Interviewer: The target is an intracellular proteinase inhibitor BsuPI domain-containing protein: MALEGTLDATVSTDGIDDSVTFEFTVTNTDSSAAELQFPDAAKAEFVVEDEGREVWRFSDGRMFAQVVSSERLAPDESATYEAEWSDPQPGEFTVAAELRAREMTCEARMSVTVPE

The starting binder is a nanobody, numbered sequentially along its chain: QVQLVESGGGLVQAGGSLRLSCAASGSIFRFGAMGWYRQAPGKQRELVAAITSRGRTNYADSVKGRFTISRGNAKNTVYLQMNSLSVEDTAVYYCAAAALAKLGGGFDERNYFYWGQGTQVTVSS

Computed backbone of the complex, before any changes:
Amino acid sequence: MALEGTLDATVSTDGIDDSVTFEFTVTNTDSSAAELQFPDAAKAEFVVEDEGREVWRFSDGRMFAQVVSSERLAPDESATYEAEWSDPQPGEFTVAAELRAREMTCEARMSVTVPE
Amino acid sequence: QVQLVESGGGLVQAGGSLRLSCAASGSIFRFGAMGWYRQAPGKQRELVAAITSRGRTNYADSVKGRFTISRGNAKNTVYLQMNSLSVEDTAVYYCAAAALAKLGGGFDERNYFYWGQGTQVTVSS
Repeated sequence: MALEGTLDATVSTDGIDDSVTFEFTVTNTDSSAAELQFPDAAKAEFVVEDEGREVWRFSDGRMFAQVVSSERLAPDESATYEAEWSDPQPGEFTVAAELRAREMTCEARMSVTVPE
Repeated sequence: QVQLVESGGGLVQAGGSLRLSCAASGSIFRFGAMGWYRQAPGKQRELVAAITSRGRTNYADSVKGRFTISRGNAKNTVYLQMNSLSVEDTAVYYCAAAALAKLGGGFDERNYFYWGQGTQVTVSS
């Protein structure tokens, strides 16, 4: 099984509802279908770090339905997960995203700059 | 604690319109997805419409072209504009939200943790 991850960020600093929106895309690059099994609705995790120190974690303060589920990805098919970092502090950060499926891993990292 | 509060339900004549509103109260982050589900007496709850924080929408076939979901200016506010209502639209309408959005797929109600108490919509002939 081969899962490939990519991560995009969109920064919005309009002064009222500042945020960074992350999109984590997981693509099945294998020739056979992948069955992603999830223990709950927290199917992806996002962590923001400042020089290796965690400053924000998506799952903190949020509740997720406790339902087991699966998602099927045909060859070359993708799933995209979206999360928002509300009221981000200014600075330069590293963001890591991780698929929270059983027995399969997929990760992506990127840099993001939040202007003053 | 987070609460979803619906408003705008009521009695309406067939062919009429209603606009439902839902807003979150309490300390809150931005939800990845919000939507409307409905349950008629004796039936299973079904998706009506959902919208992601990026604005991608999904509609039940039975409401396409008649209902429009939209996000409000305030964080975690959604509206459902319901036009050309018929008796078959009579149901309790629930606002629901999920912290994480999945793009390009269905909106499985089992992945929604946050639910409102519902608002009654009754369409008379």

Designer: All structures and binding effects here are computed estimates, untested by experiment.

Interviewer: Round one makes A101N, K102F and F113L. Binder Ala101 pairs backbones with target Glu82, Lys102 lies against target Glu71 and Tyr81, and Phe113 covers the target's Met63–Phe64–Ala65 loop. Is predicted binding preserved, improved or reduced?

Designer: Greatly reduced from the start, which remains the parent sequence. No reliable pose emerges, so contacts cannot show which mutation is responsible.

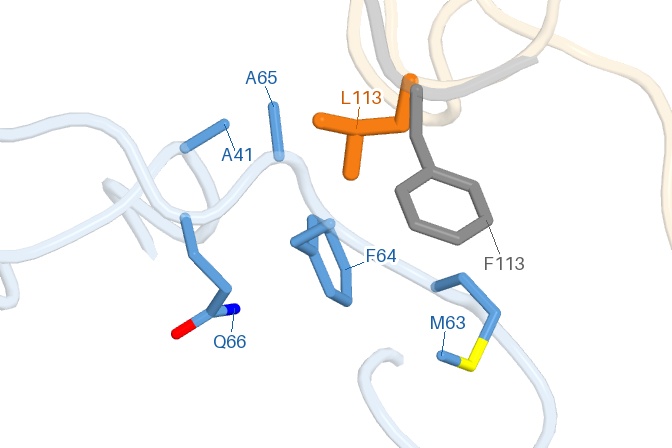
F113L overlaid on the parent pose near target Met63, Phe64 and Ala65, with the old side chain gray, the new orange and target residues blue. These views use one predicted model apiece and draw its polar contacts as dashes; the discussion ignores those that don't recur across predictions.

Interviewer: Next come A99M, A101Y and Y112F. Binder Ala99 rests on target Arg62 and Phe64, Ala101 bonds to target Glu82, and Tyr112 grazes target Ala65. Would these help or hurt?

Designer: They are predicted to hurt badly, leaving the binder's placement uncertain. Either alanine may occupy a space too tight for a large replacement.

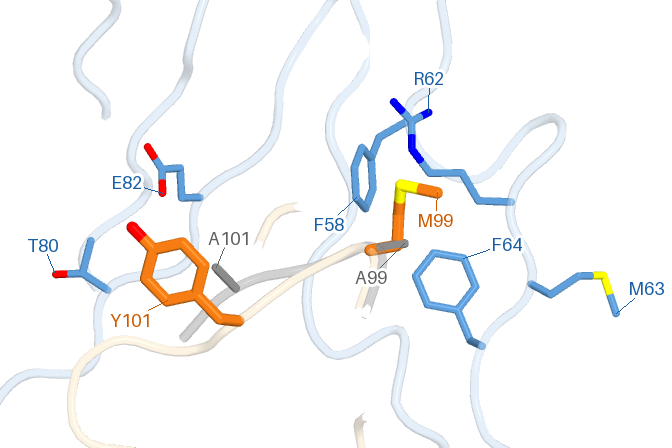
A99M and A101Y overlaid on the parent pose near target Arg62, Phe64 and Glu82.

Interviewer: S53D, K102R and R110Y alter a hydrogen bond to target Glu82, contacts with Glu71 and Tyr81, and a contact with Val67, respectively. How does this variant rank?

Designer: Far below the parent sequence in predicted binding, with no trustworthy pose. Binder Asp53 might repel target Glu82, though its effect is not isolated.

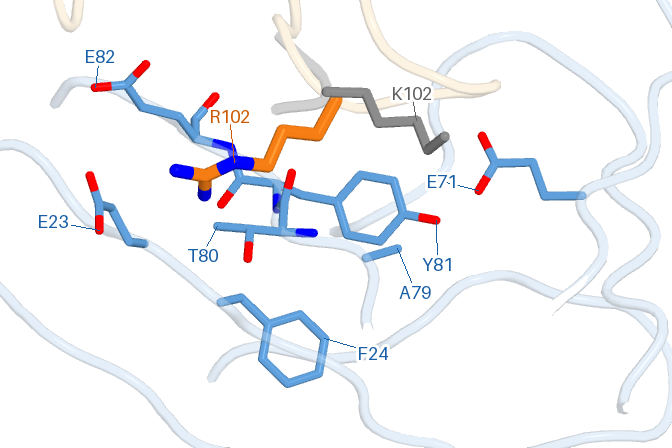
K102R overlaid on the parent pose near target Glu71 and Tyr81.

Interviewer: T52N and S53N change CDR2, where Thr52 brushes target Glu82 and Ser53 hydrogen-bonds to it. Does modelled binding hold, rise or fall?

Designer: It falls sharply. The new contacts are unresolved, but offering polar amides to this glutamate appears insufficient.

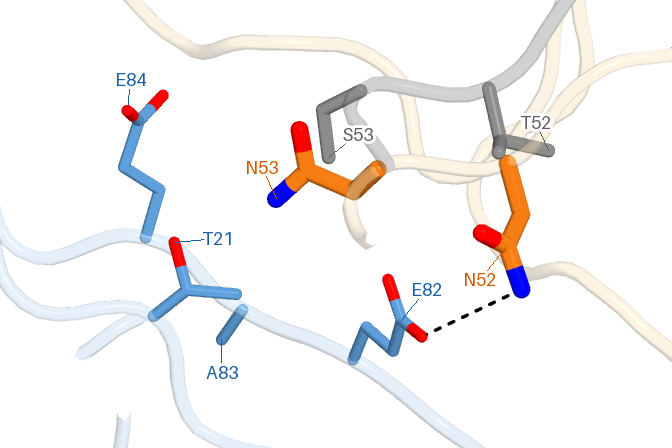
T52N and S53N near target Thr21, Glu82 and Glu84.

Interviewer: Now T52R, K102F and N111D. Binder Thr52 skims target Glu82, Lys102 meets target Glu71 and Tyr81, and Asn111 lightly contacts target Lys43 and its surroundings. Helpful or harmful?

Designer: Very harmful, by the prediction. Without a dependable pose the cause is unclear, although K102F is shared with round one.

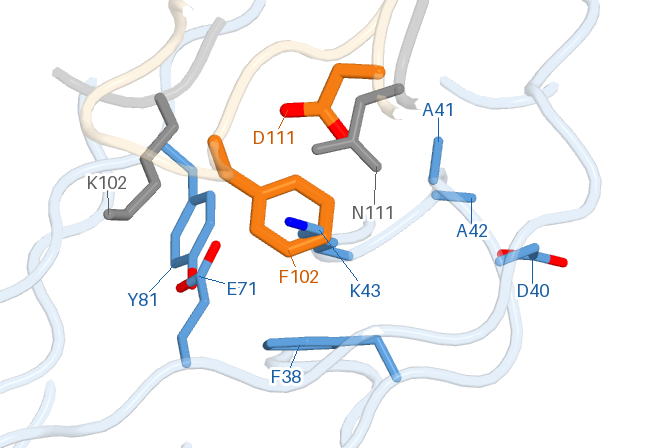
K102F and N111D overlaid on the parent pose near target Lys43, Glu71 and Tyr81.

Interviewer: Binder Leu103 touches target Thr80 and pairs with its backbone, while Phe113 covers target Met63 through Ala65. Where does L103I with F113P rank?

Designer: Below the parent sequence in predicted binding, and its position is uncertain. Proline removes the aromatic ring and constrains the backbone, which may spoil the fit against that loop.

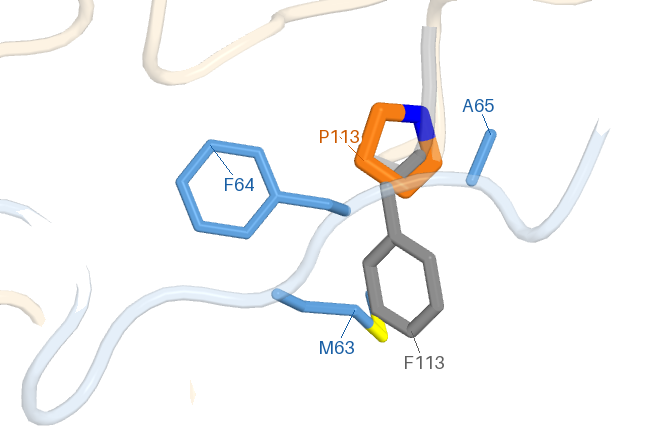
F113P beside target Met63, Phe64 and Ala65.

Interviewer: Binder Phe29 leans on target Arg62, and Leu100 nestles among target Lys43, Ala44, Phe58 and Tyr81. Is binding preserved, improved or reduced following F29Y and L100F?

Designer: Predicted binding is much reduced, with no convincing pose. A rigid ring may not fit where leucine does, but either mutation could contribute.

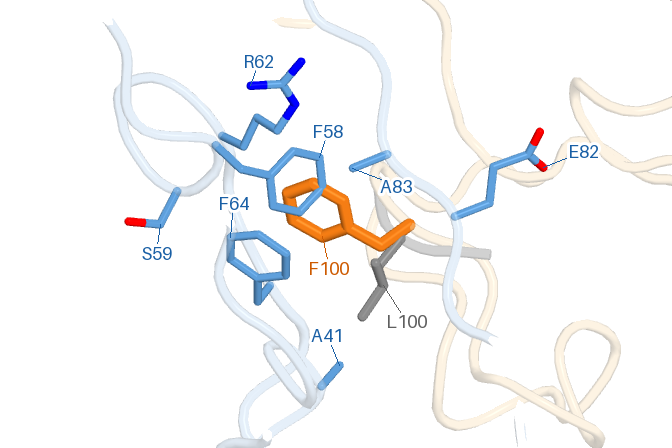
L100F overlaid on the parent pose near target Phe58, Arg62 and Phe64.

Interviewer: Round eight pairs S53L with F113Y, changing the serine bonded to target Glu82 and the ring on target Met63 through Ala65. Would that help or hurt?

Designer: It is predicted to help, and this variant becomes the parent sequence. Binder Leu53 spreads over target Thr21, Glu82, Ala83 and Glu84, with a backbone hydrogen bond to Glu82. Neighboring Arg54 gains its own backbone bond there and a salt bridge to target Asp8. Binder Tyr113 keeps the loop contacts. Leucine's broader coverage of the strands is a plausible reason, though the mutations are not separated.

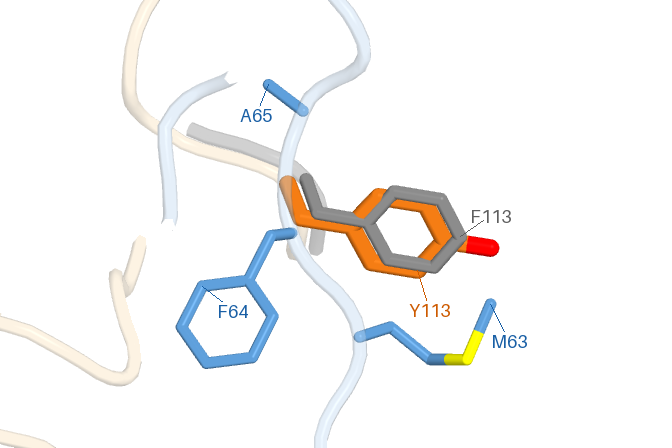
F113Y beside target Met63, Phe64 and Ala65.

Interviewer: L53N, L100D and R110K replace that leucine on the strands, the leucine beside target Phe58 and Tyr81, and the arginine on target Val67. How should this variant be ranked?

Designer: Far below the parent sequence in computed binding. It cannot be placed reliably, but burying a charge at binder position 100 would probably be costly, and Asn53 may forfeit leucine's packing.

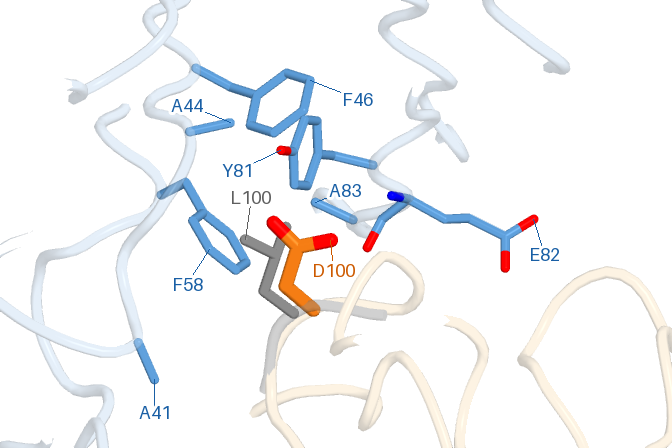
L100D overlaid on the parent pose near target Ala44, Phe58 and Tyr81.

Interviewer: Take F29Y with N111D. Binder Phe29 contacts target Arg62, while Asn111 only just reaches target Ala41, Lys43 and Ala65. Is predicted binding preserved, improved or reduced?

Designer: Improved, so both carry forward. Binder Tyr29 stays on target Arg62, and Asp111 forms a salt bridge with target Lys43, perhaps outweighing repulsion from nearby Glu71. Binder Thr52 and Ala101 now pack against target Glu82, while Leu53 stops doing so and Tyr114 loses its hydrogen bond to target Met63. Both mutations also appear in earlier losing variants, so a poor combination does not condemn every member.

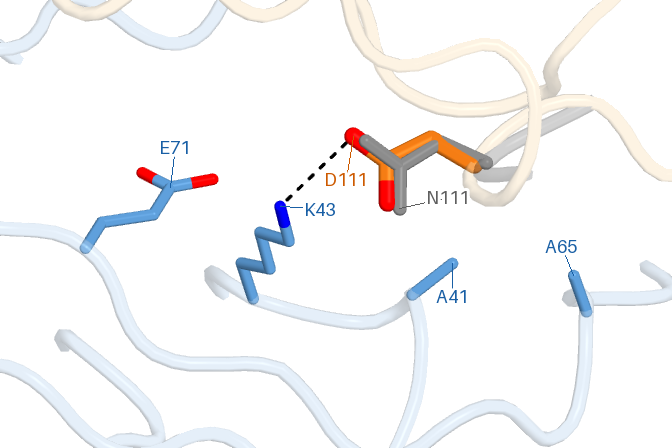
N111D near target Lys43 and Glu71.

Interviewer: Binder Ala99 sits against target Arg62 and Phe64, and Lys102 lies along target Tyr81, now salt-bridged to Glu71. Would A99L with K102F help or hurt?

Designer: Hurt severely, the prediction says, with no clear binding arrangement. Leucine may crowd the target loop, and phenylalanine offers target Glu71 no polar partner.

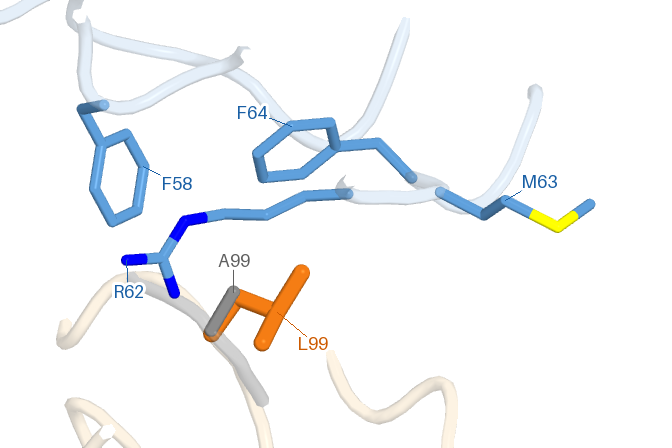
A99L near target Phe58, Arg62 and Phe64.

Interviewer: Binder Arg30 holds target Glu84 through packing, a salt bridge and a backbone hydrogen bond, and Leu100 occupies the pocket by target Phe58. Where does R30P with L100F stand?

Designer: Far below the parent sequence in expected binding, without a credible pose. Proline cannot keep the salt bridge, and phenylalanine may again be too bulky.

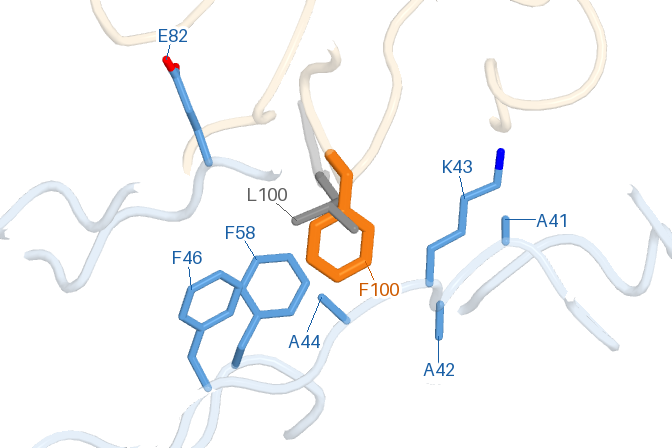
L100F among target Lys43, Ala44, Phe46 and Phe58.

Interviewer: Next are K102Y, L103V and Y112F. Binder Lys102 engages target Glu71 and Tyr81, Leu103 pairs with target Thr80, and Tyr112 grazes target Ala65. Does modelled binding hold, rise or fall?

Designer: It rises, and all three join the parent sequence. Binder Tyr102 hydrogen-bonds to target Glu71 and lies against it, Ala79 and Tyr81. In the binder, Val103 keeps the backbone bond, Phe112 stays peripheral, and Arg54 loses contact with target Thr21. Tyrosine's hydroxyl may supply what the K102F variants lack, though the accompanying mutations differ.

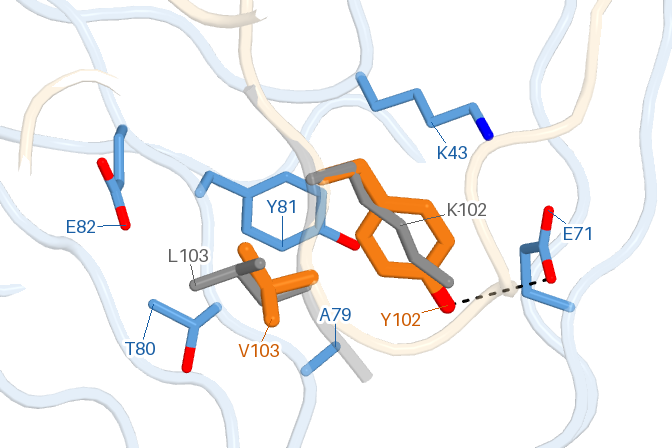
K102Y and L103V near target Glu71, Ala79, Thr80 and Tyr81.

Interviewer: Binder Tyr29 rests on target Arg62, and Leu100 sits among target Lys43, Ala44, Phe58 and Tyr81. Would Y29D with L100Y help or hurt?

Designer: They are expected to hurt greatly. Binder Asp29 still touches target Arg62, while Tyr100 hydrogen-bonds to the backbones of target Ala41 and Lys43 and reaches Ala42 and Phe64. These contacts do not explain the loss; a strained pocket or the missing ring at binder position 29 might.

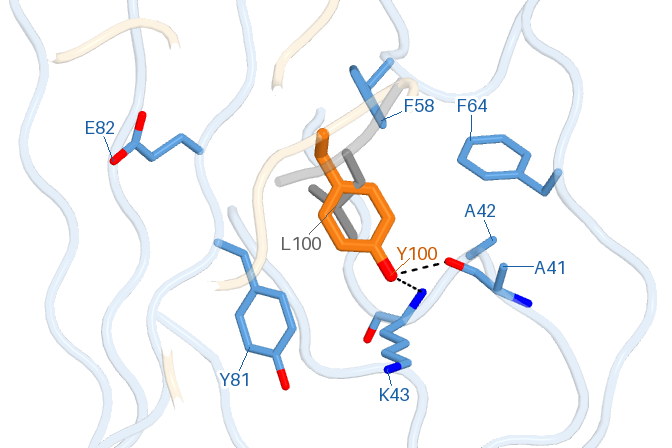
L100Y among target Ala41, Lys43, Phe58 and Tyr81.

Interviewer: Binder Val103 pairs backbones with target Thr80, and Tyr113 covers target Met63 through Ala65. How does V103F with Y113D rank?

Designer: Far below the parent sequence in predicted binding. Binder Phe103 retains the backbone bond, and Asp113 touches target Met63 and Phe64 while bonding to Ala65's backbone. Binder Leu100 gains contact with target Phe46, and Ala99 loses target Arg62. Trading a ring for a charge on this nonpolar loop is a likely cost, but Phe103 may contribute.

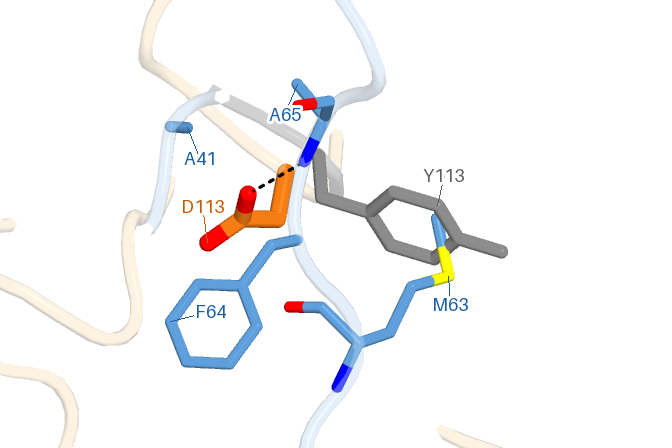
Y113D beside target Met63, Phe64 and Ala65.

Interviewer: Which design ranks best overall?

Designer: The one from round thirteen, with F29Y, S53L, K102Y, L103V, N111D, Y112F and F113Y. Its interface is confidently modelled, and its predicted binding is far better than the start's: QVQLVESGGGLVQAGGSLRLSCAASGSIYRFGAMGWYRQAPGKQRELVAAITLRGRTNYADSVKGRFTISRGNAKNTVYLQMNSLSVEDTAVYYCAAAALAYVGGGFDERDFYYWGQGTQVTVSS

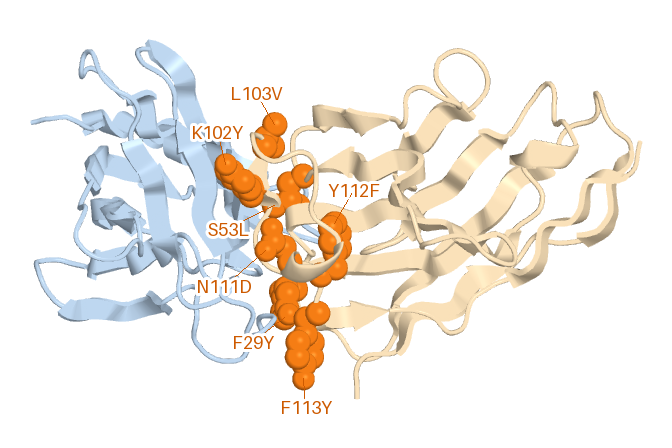
The whole final complex, with the target pale blue, the binder pale orange and side chains differing from the start as orange spheres.

Interviewer: What does this target want from a binder?

Designer: The predictions favor a CDR3 whose backbone at positions 101 and 103 pairs with the target strand at Glu82 and Thr80. Around that pairing, they favor small alanines at 99 and 101, leucine at 100 in the pocket by target Phe58, and tyrosine at 102 reaching target Glu71. An acid at binder 111 complements target Lys43, and an aromatic ring at 113 covers the target's Met63 loop.

Outside CDR3, they favor a ring at 29 against target Arg62 and leucine at 53 on the strands, with binder Arg30, Arg54 and Arg56 meeting the target's acidic Asp8, Asp17, Glu23, Glu82 and Glu84.

They disfavor binders with larger residues at 99 or 101, rings or an acid at 100, aspartate or asparagine at 53, phenylalanine at 102, or no aromatic ring at 113. Because every round combines mutations, each of these preferences is an inference.